User: The target is a bacterial DNA2/NAM7 helicase-like C-terminal domain-containing protein, and the binder is a 77-residue minibinder.

Target sequence: MVSAKLPKSSAIRDVLGPSTWSHVEGSGEDKWCQEEGDEVLRMLRKLKQMSVSPDLYVITPFVIVADRLRQTIRESDVLRGWVSEDEWHWINKRIGTVHTAQGREAEAVILVLGAPHQTQTGARGWAGARPNLLNVAVTRAKEAIYVIGNRQLWREAGFFRELDRRLP

Starting binder: MTKKERAAEIFVEEMKKAPEEYKGDPEAFAEYAEKRFPGNDFELIYEVVSQYAYALENGADDFDDDPTLKKAIKELR

In silico complex, binder last:
């Protein structure tokens, strides 16, 4: 059983489907992966198109990736006309590292892995050796967790091996 | 200079000066180092310090494509 929580009626889960790990290959500077950013935007645009409120967190192991996610979402204008609060406030509240979601919960969590290059074994190992990231991501998502990243590379990193076994 | 490059420079400078009790505790060291420069860089300093500690335990080569950490590892060994 890979459900983060027992189902309640969930608009996000109805649109995006059950919890899953979407394999994304790509590249970028440092630990950033442009294709992972594109996938986040696709998911947000789908929710916006369906008029579903984005009660979710977008989190990542790496500060640099969190910065790039915030920049990507801000520059895309996807939040315009969709969220009821100030867009900058939403971005600062909902997008970040594991610390951003600690002590809070949302309908869903999008976990953006980063570190897309084969040579970034150290960065993935570091993230996977610490259970805090996965524990926060799983416990903060009331209905679903959506993992985005290189599944082939990340499935070998510590606790992400267990996540790979549990998600479709 | 990127935020990460600046955080790593501060990490290296402060690690060379820091009392021994901070050097083995990434969280305590990040709080110590954060007070030495302006801004709210705690999370990034913590990330750099904890990755440095991880690299020492598991091999510096694992961060070969991270020039910031590679430089810090070289300067502190």
């Amino acid at each position: 059983m890979v459900s983060a929580k027992l189902p309640k009626s969930s608009a996000i889960r109805d649109v995006l489907g059950p919890s899953t790990w979407s394999h994304v290959e790509g590249s970028g500077e440092d630990k950033w992966c442009q294709e992972e950013g594109d996938e986040v935007l696709r998911m947000l645009r789908k929710l916006k198109q369906m008029s579903v409120s984005p009660d979710l967190y977008v989190i990542t192991p790496f500060v640099i990736v969190a910065d790039r996610l915030r920049q990507t979402i801000r520059e895309s204008d996807v939040l315009r006309g969709w969220v009821s609060e100030d867009e900058w406030h939403w971005i600062n509240k909902r997008i970040g590292t594991v610390h951003t979601a600690q002590g809070r919960e949302a309908e869903a969590v999008i976990l953006v892995l980063g570190a897309p290059h084969q040579t970034q074994t150290g960065a993935r190992g570091w993230a996977g050796a610490r259970p805090n990231l996965l524990n926060v991501a799983v416990t903060r998502a009331k209905e679903a967790i959506y993992v985005i990243g290189n599944r082939q590379l990340w499935r070998e990193a510590g606790f992400f091996r267990e996540l790979d076994r549990r998600l479709p | 200079m990127t935020k990460k490059e600046r955080a790593a420079e501060i990490f290296v400078e402060e690690m060379k000066k820091a009392p021994e009790e901070y050097k083995g505790d990434p969280e305590a060291f990040a709080e110590y180092a954060e007070k030495r420069f302006p801004g709210n860089d705690f999370e990034l300093i913590y990330e750099v310090v904890s990755q440095y500690a991880y690299a020492l335990e598991n091999g510096a080569d694992d961060f070969d494509d991270d020039p910031t950490l590679k430089k810090a590892i070289k300067e502190l060994r």

Where do they meet?

Reply: The binder's third helix lies across the target's Phe62, Val63 and Trp126. The loop after it reaches target residues Thr119, Gln120, Gly122, Ala123 and Lys31, while the first helix meets the target's Ile64 and Asp67. All structures and changes in binding described here are computed, not measured. Each trial mutates the best binder so far, called the reference, and is judged against it.

User: What does K4M/F63A do?

Reply: Predicted affinity decreases sharply. In the starting binder, Lys4 rests on the target's Ile64, close to the like charge of Lys31, and Phe63 covers the target's Gly122 and Ala123. The variant cannot be placed reliably. Alanine may leave that shallow surface uncovered, but either mutation could be responsible.

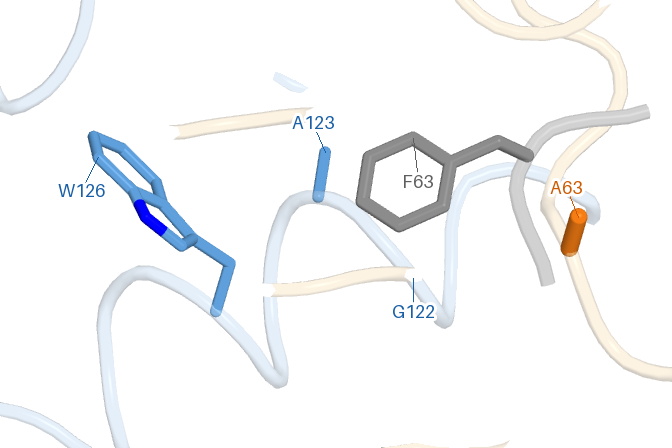
F63A near target Gly122, Ala123 and Trp126, overlaid on the reference pose, with the old side chain gray, the new one orange and target residues blue. Dashes in these pictures mark polar contacts in a single prediction; a bond that most other predictions lack is treated as absent in the text.

User: How about L44F/D62H?

Reply: The pair is computed to be highly unfavorable. The binder's Leu44, on the third helix, normally touches target Val63, and its loop residue Asp62 makes a backbone-to-backbone hydrogen bond with target Gly122. No dependable pose emerges to show what the two new rings do.

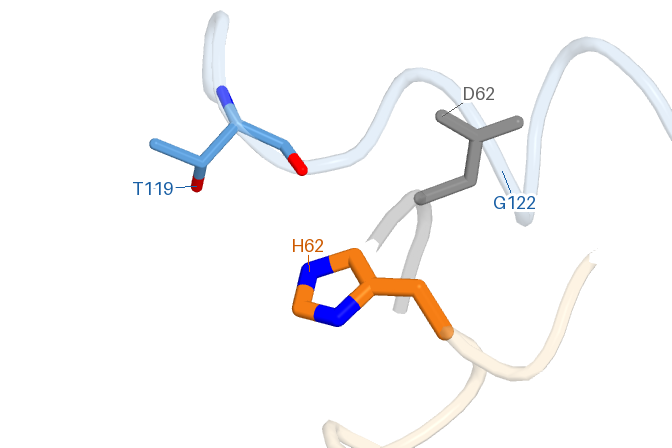
D62H beside the target's Thr119 and Gly122.

User: And F63L alone?

Reply: This is expected to be a much weaker binder, and its placement is uncertain. Leucine is still hydrophobic, so the likely issue is shape: a flat ring may cover the target's small Gly122 and Ala123 better than a branched chain can.

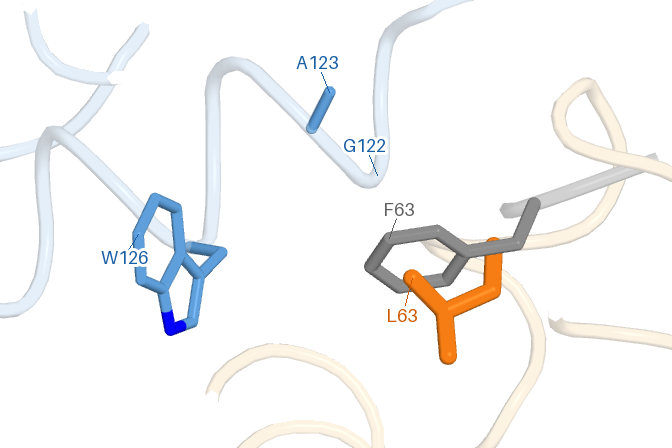
F63L overlaid on the reference pose, near target Gly122, Ala123 and Trp126.

User: What happens with S50I/Q51V?

Reply: The predicted effect is strongly negative. Both third-helix residues engage the target's Trp126, Ser50 through a hydrogen bond and Gln51 through packing. Isoleucine has no hydroxyl for that bond, and branching near the backbone may fit poorly at either position, though there is no trustworthy structure to confirm it.

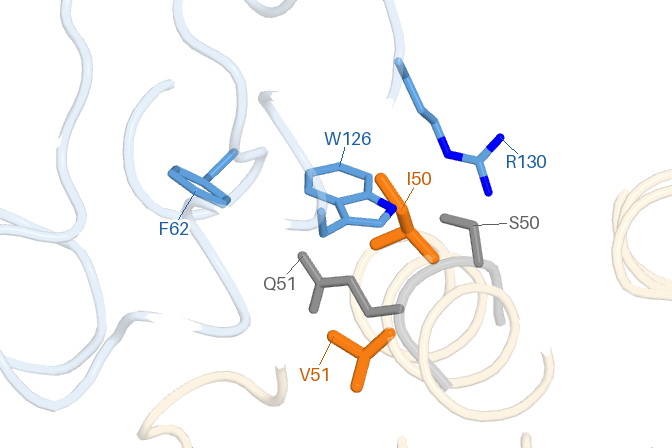
S50I/Q51V laid onto the reference pose, with target Phe62, Trp126 and Arg130.

User: What about K4L/L44Y/Y46T/D62T?

Reply: Predicted affinity increases greatly, and this becomes the reference. The binder's Tyr44 keeps the contact with target Val63, extends over Ile64 and Asp67, and hydrogen bonds to Asp67. A ring tipped with a hydroxyl plausibly suits a hydrophobic patch bordered by an acid.

The other mutations shed contacts. Leu4 leaves the target's Ile64 and Lys31, Thr46 loses a faint contact with target Arg130, and Thr62 only grazes target Gly122. Elsewhere, the binder's Ser50 now packs against target Trp126 and its Tyr54 bonds to the backbone of target Gly125, while its Glu43 leaves target His99 and its Asp65 loses a hydrogen bond to target Gln120. Tyr44 is an appealing explanation, but this trial does not isolate it.

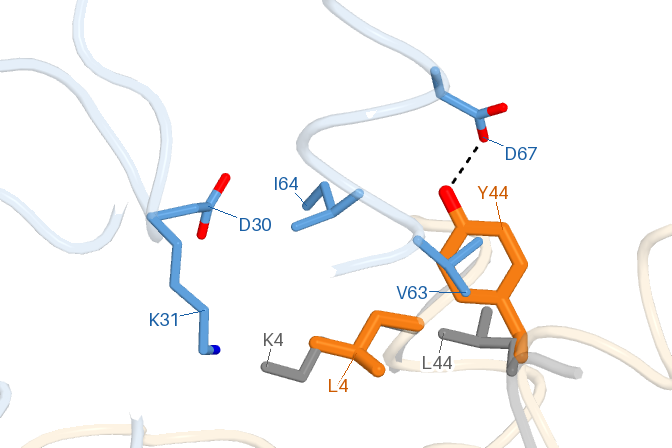
L44Y and K4L with the target's Asp30, Lys31, Val63, Ile64 and Asp67.

User: How does Y44L/T62D compare?

Reply: Restoring these two starting residues is computed to be very unfavorable. Leu44 touches the target's Val63 and Ile64 but misses Asp67. Asp62 regains its backbone bond to target Gly122, and the binder's Thr2 and Lys3 pick up contacts, without making up the loss. Tyr44, Thr62 or both therefore seem to underlie the previous gain.

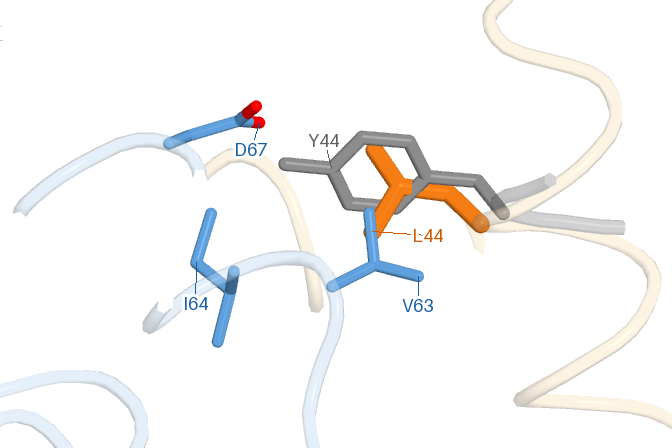
Y44L beside target Val63, Ile64 and Asp67.

User: What comes of Y44L/A60S/F63Y/T68V?

Reply: A far weaker binder is expected, with no settled pose. Leu44 cannot hydrogen bond to target Asp67, and Tyr63 adds a hydroxyl to the ring that lay on target Gly122. The binder's Ala60 in the loop and Thr68 in the fourth helix have no lasting target contacts in the reference, so positions 44 and 63 are the likelier causes.

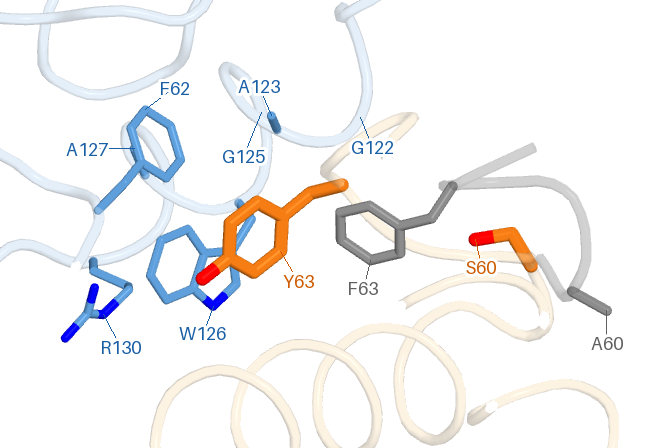
F63Y and A60S superimposed on the reference pose, around target Gly122, Ala123 and Trp126.

User: And E43S/Y44M/E47L/Y54F?

Reply: The predicted effect is negative and large. All four sit on the third helix. In the reference, Glu43 touches target Val63, while Tyr44, Glu47 and Tyr54 hydrogen bond to the target's Asp67, Val63 backbone and Gly125 backbone, respectively. Their replacements lack the groups that make those bonds, which may be why no convincing complex is predicted.

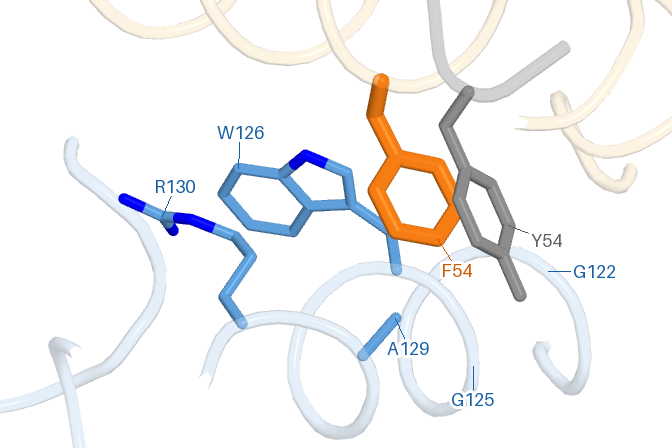
Y54F overlaid on the reference pose, near target Gly125, Trp126 and Ala129.

User: What does K3R/E43I/E47P/D66E give?

Reply: Predicted affinity decreases steeply, and the binder adopts a different pose. Its salt bridges from Lys3 to target Asp67 and from Asp66 to target Lys31 disappear. Ile43 and Pro47 leave target Val63 for a surface around Val138, Arg3 lands by the like-charged target Arg13, and Glu66 merely brushes target Thr139 and Arg140. Proline may distort the third helix, though its share is unknown.

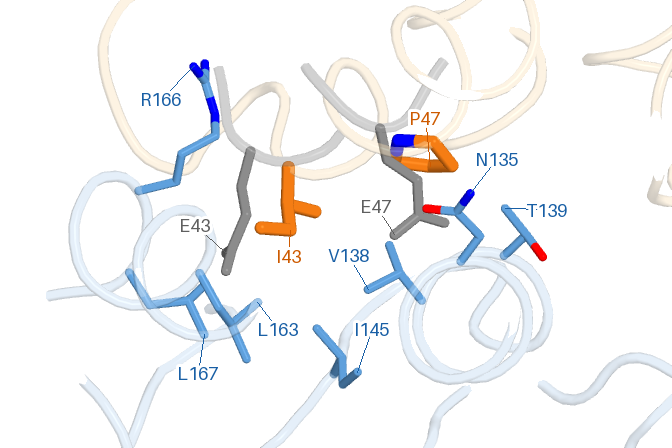
E47P and E43I near target Asn135, Val138, Thr139 and Leu163, with the old binder laid onto the new pose.

User: How does K3M/F63L fare?

Reply: It is computed to be strongly unfavorable. Neutral Met3 cannot keep the salt bridge to target Asp67, and Leu63 no longer holds against target Gly122. The binder's Tyr44 also loses target Ile64, and its Tyr54 loses the bond to target Gly125, suggesting that the outer contacts help seat the central helix.

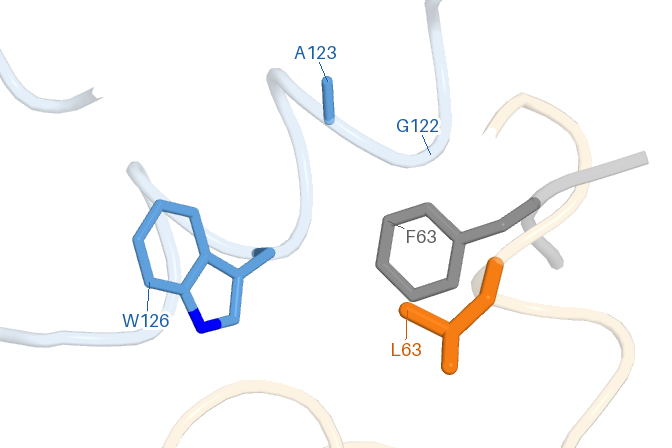
F63L with the target's Gly122, Ala123 and Trp126.

User: What about E47S/Q51A?

Reply: This variant is expected to be a much weaker binder. In the reference, Glu47 lies against the target's Phe62, Val63 and Trp126 and bonds to the Val63 backbone, while Gln51 also leans on target Trp126. The shorter replacements probably cannot reach, although their positions are unresolved.

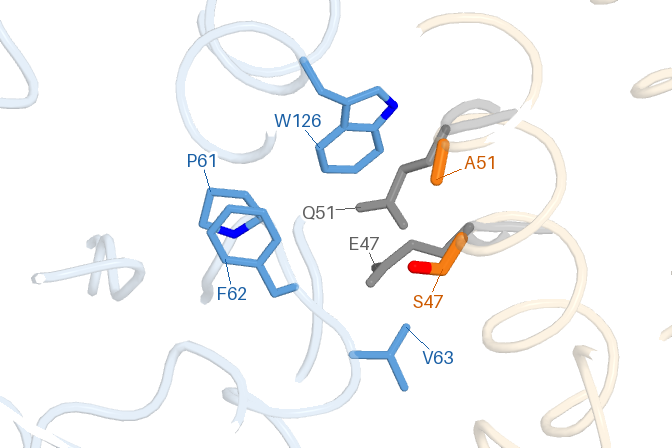
E47S/Q51A beside target Pro61, Phe62, Val63 and Trp126.

User: And E43R/Y44F/S50N/F63Y?

Reply: Here the predicted effect is heavily negative, and no reliable pose results. Phe44 lacks the hydroxyl that bonds to target Asp67, Arg43 reverses a charge beside target Val63, Asn50 alters the partner of target Trp126, and Tyr63 enlarges the side chain at target Gly122. Any of these could contribute.

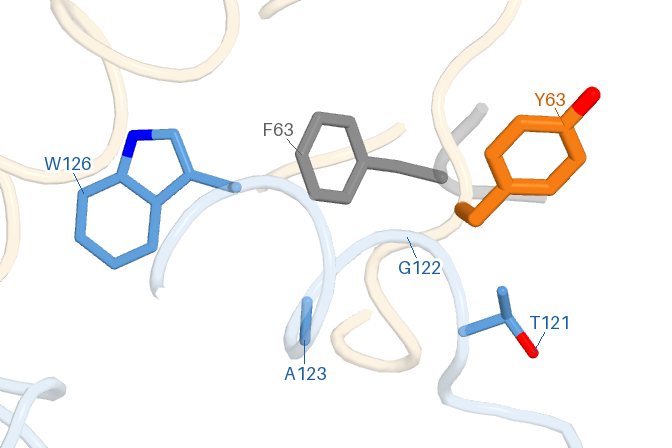
F63Y laid onto the reference pose, with target Thr121, Gly122, Ala123 and Trp126.

User: What does L4K do?

Reply: It is computed to be favorable and becomes the reference. Leu4 has no stable target contact, whereas the restored lysine reaches from the first helix to form a salt bridge with target Asp30. That attraction appears to outweigh two like-charge pairings: binder Lys4 near target Lys31, and binder Asp66 near target Asp30. K4L was thus probably a passenger in the earlier gain.

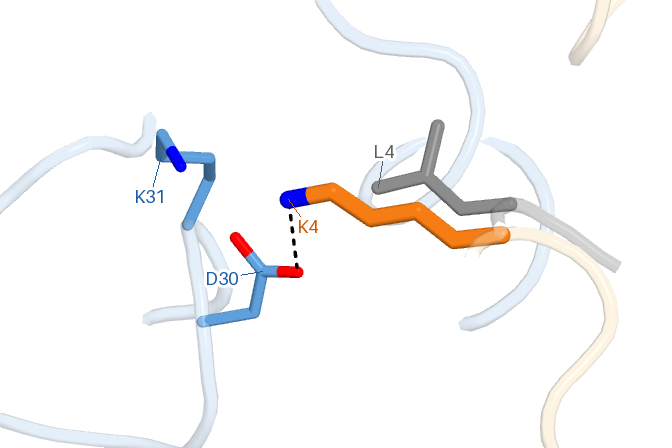
L4K next to the target's Asp30 and Lys31.

User: How about Y44R?

Reply: Predicted affinity decreases greatly. Arginine could in principle pair with target Asp67, yet the binder finds no clear placement. A flexible, charged chain is presumably a poor substitute for a ring over the target's Val63 and Ile64. As a single mutation, this ties the predicted loss directly to position 44.

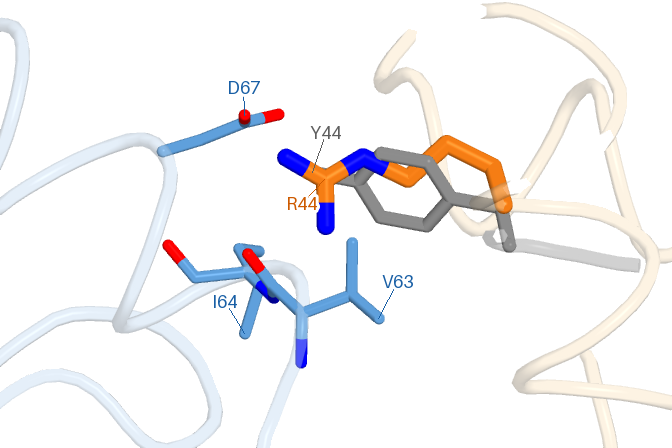
Y44R overlaid on the reference pose, by target Val63, Ile64 and Asp67.

User: What happens with K3R/Y44R/S50T/D65M?

Reply: The set is computed to be very unfavorable, again without a dependable pose. Y44R could account for that alone. This leaves little to conclude about changing the binder's Lys3 at target Asp67, its Ser50 at target Trp126, or its loop residue Asp65 at target Thr119 and Gln120.

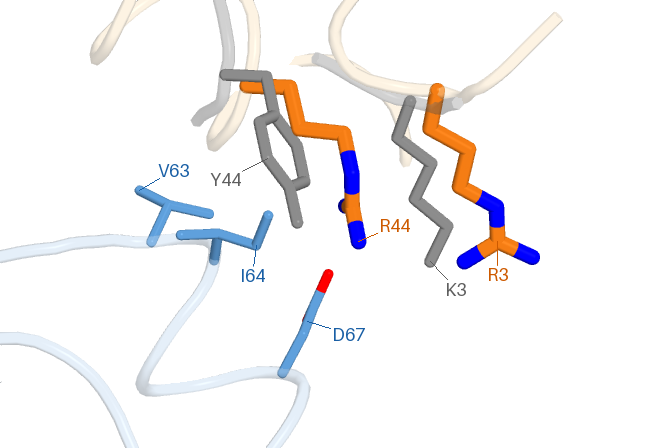
Y44R and K3R superimposed on the reference pose, with target Val63, Ile64 and Asp67.

User: And K4P/E47M/Q51R/Y54M?

Reply: A far weaker binder is expected. Pro4 removes the charge that pairs with target Asp30, Met47 and Met54 remove the groups that bond to the target backbone, and Arg51 puts a longer, charged chain where glutamine meets target Trp126. The modelled complex is too uncertain to separate these effects.

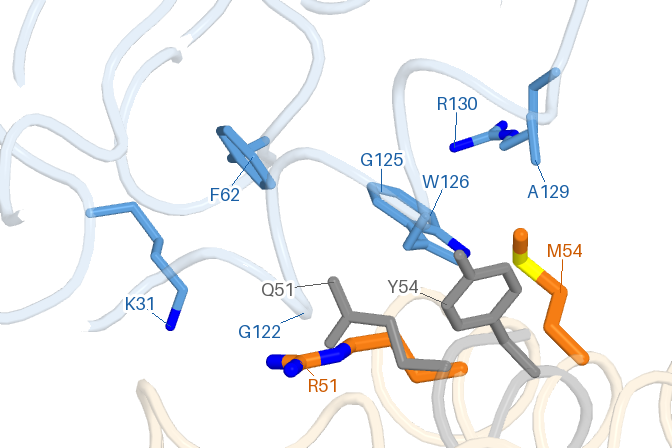
Y54M and Q51R laid onto the reference pose, near target Phe62, Gly125, Trp126 and Ala129.

User: What does F37N/T46Y give?

Reply: The predicted effect is positive, and both mutations are kept. Unlike threonine, the restored Tyr46 reaches from the third helix to hydrogen bond with target Arg130, and the binder's Glu43 regains a hydrogen bond to target Thr97. Binder position 37, in a loop, has no persistent target contact before or after, so contacts cannot explain any part it plays. Tyrosine's reach is a plausible cause, but is not isolated.

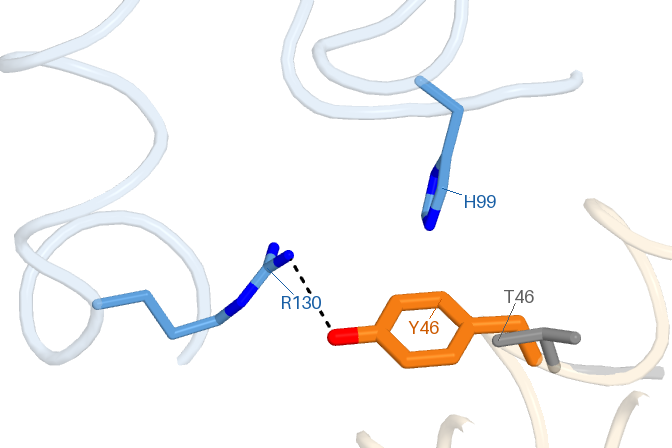
T46Y with the target's His99 and Arg130.

User: Which design is best overall?

Reply: The one from that trial: MTKKERAAEIFVEEMKKAPEEYKGDPEAFAEYAEKRNPGNDFEYIYEVVSQYAYALENGADTFDDDPTLKKAIKELR

It differs from the start by F37N/L44Y/D62T, since positions 4 and 46 have returned to their original residues. It is expected to be a much stronger binder than the starting design, and its interface is predicted with confidence.

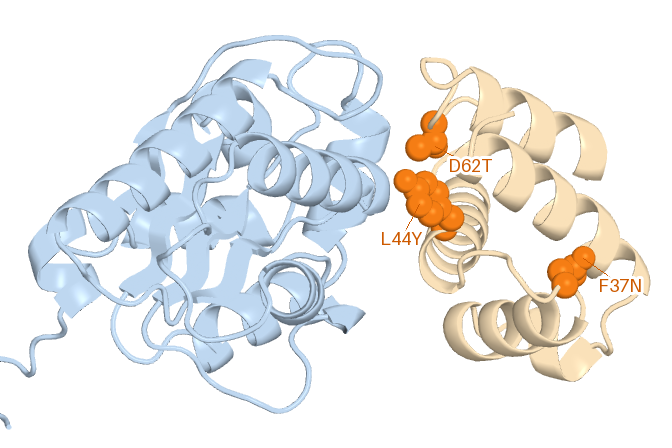
The whole final complex, with the target pale blue, the binder pale orange and side chains that differ from the start as orange spheres.

User: So what does this target want from a binder?

Reply: The predictions favor a central helix whose side chains both pack and hydrogen bond. The binder's Tyr44 covers target Val63 and Ile64 while bonding to Asp67. Its Glu47 and Tyr54 bond to the target backbone and, with small, polar Ser50 and with Gln51, surround target Trp126. Its Glu43 and Tyr46 add bonds to target Thr97 and Arg130. Apart from Tyr44, these preferences rest on grouped mutations and are less certain.

Around that helix, the predictions favor phenylalanine at binder position 63 against target Gly122, and complementary charges: binder Lys3, Lys4 and Asp66 facing target Asp67, Asp30 and Lys31, respectively. The binder's Asn37 and Thr62 accompany gains, but their own contributions are unknown.

They disfavor arginine at binder position 44, leucine at 63, and combinations that put proline into the contacting helices, shorten the side chains at 47 and 51, or trade hydrogen-bonding groups on the central helix for purely hydrophobic ones.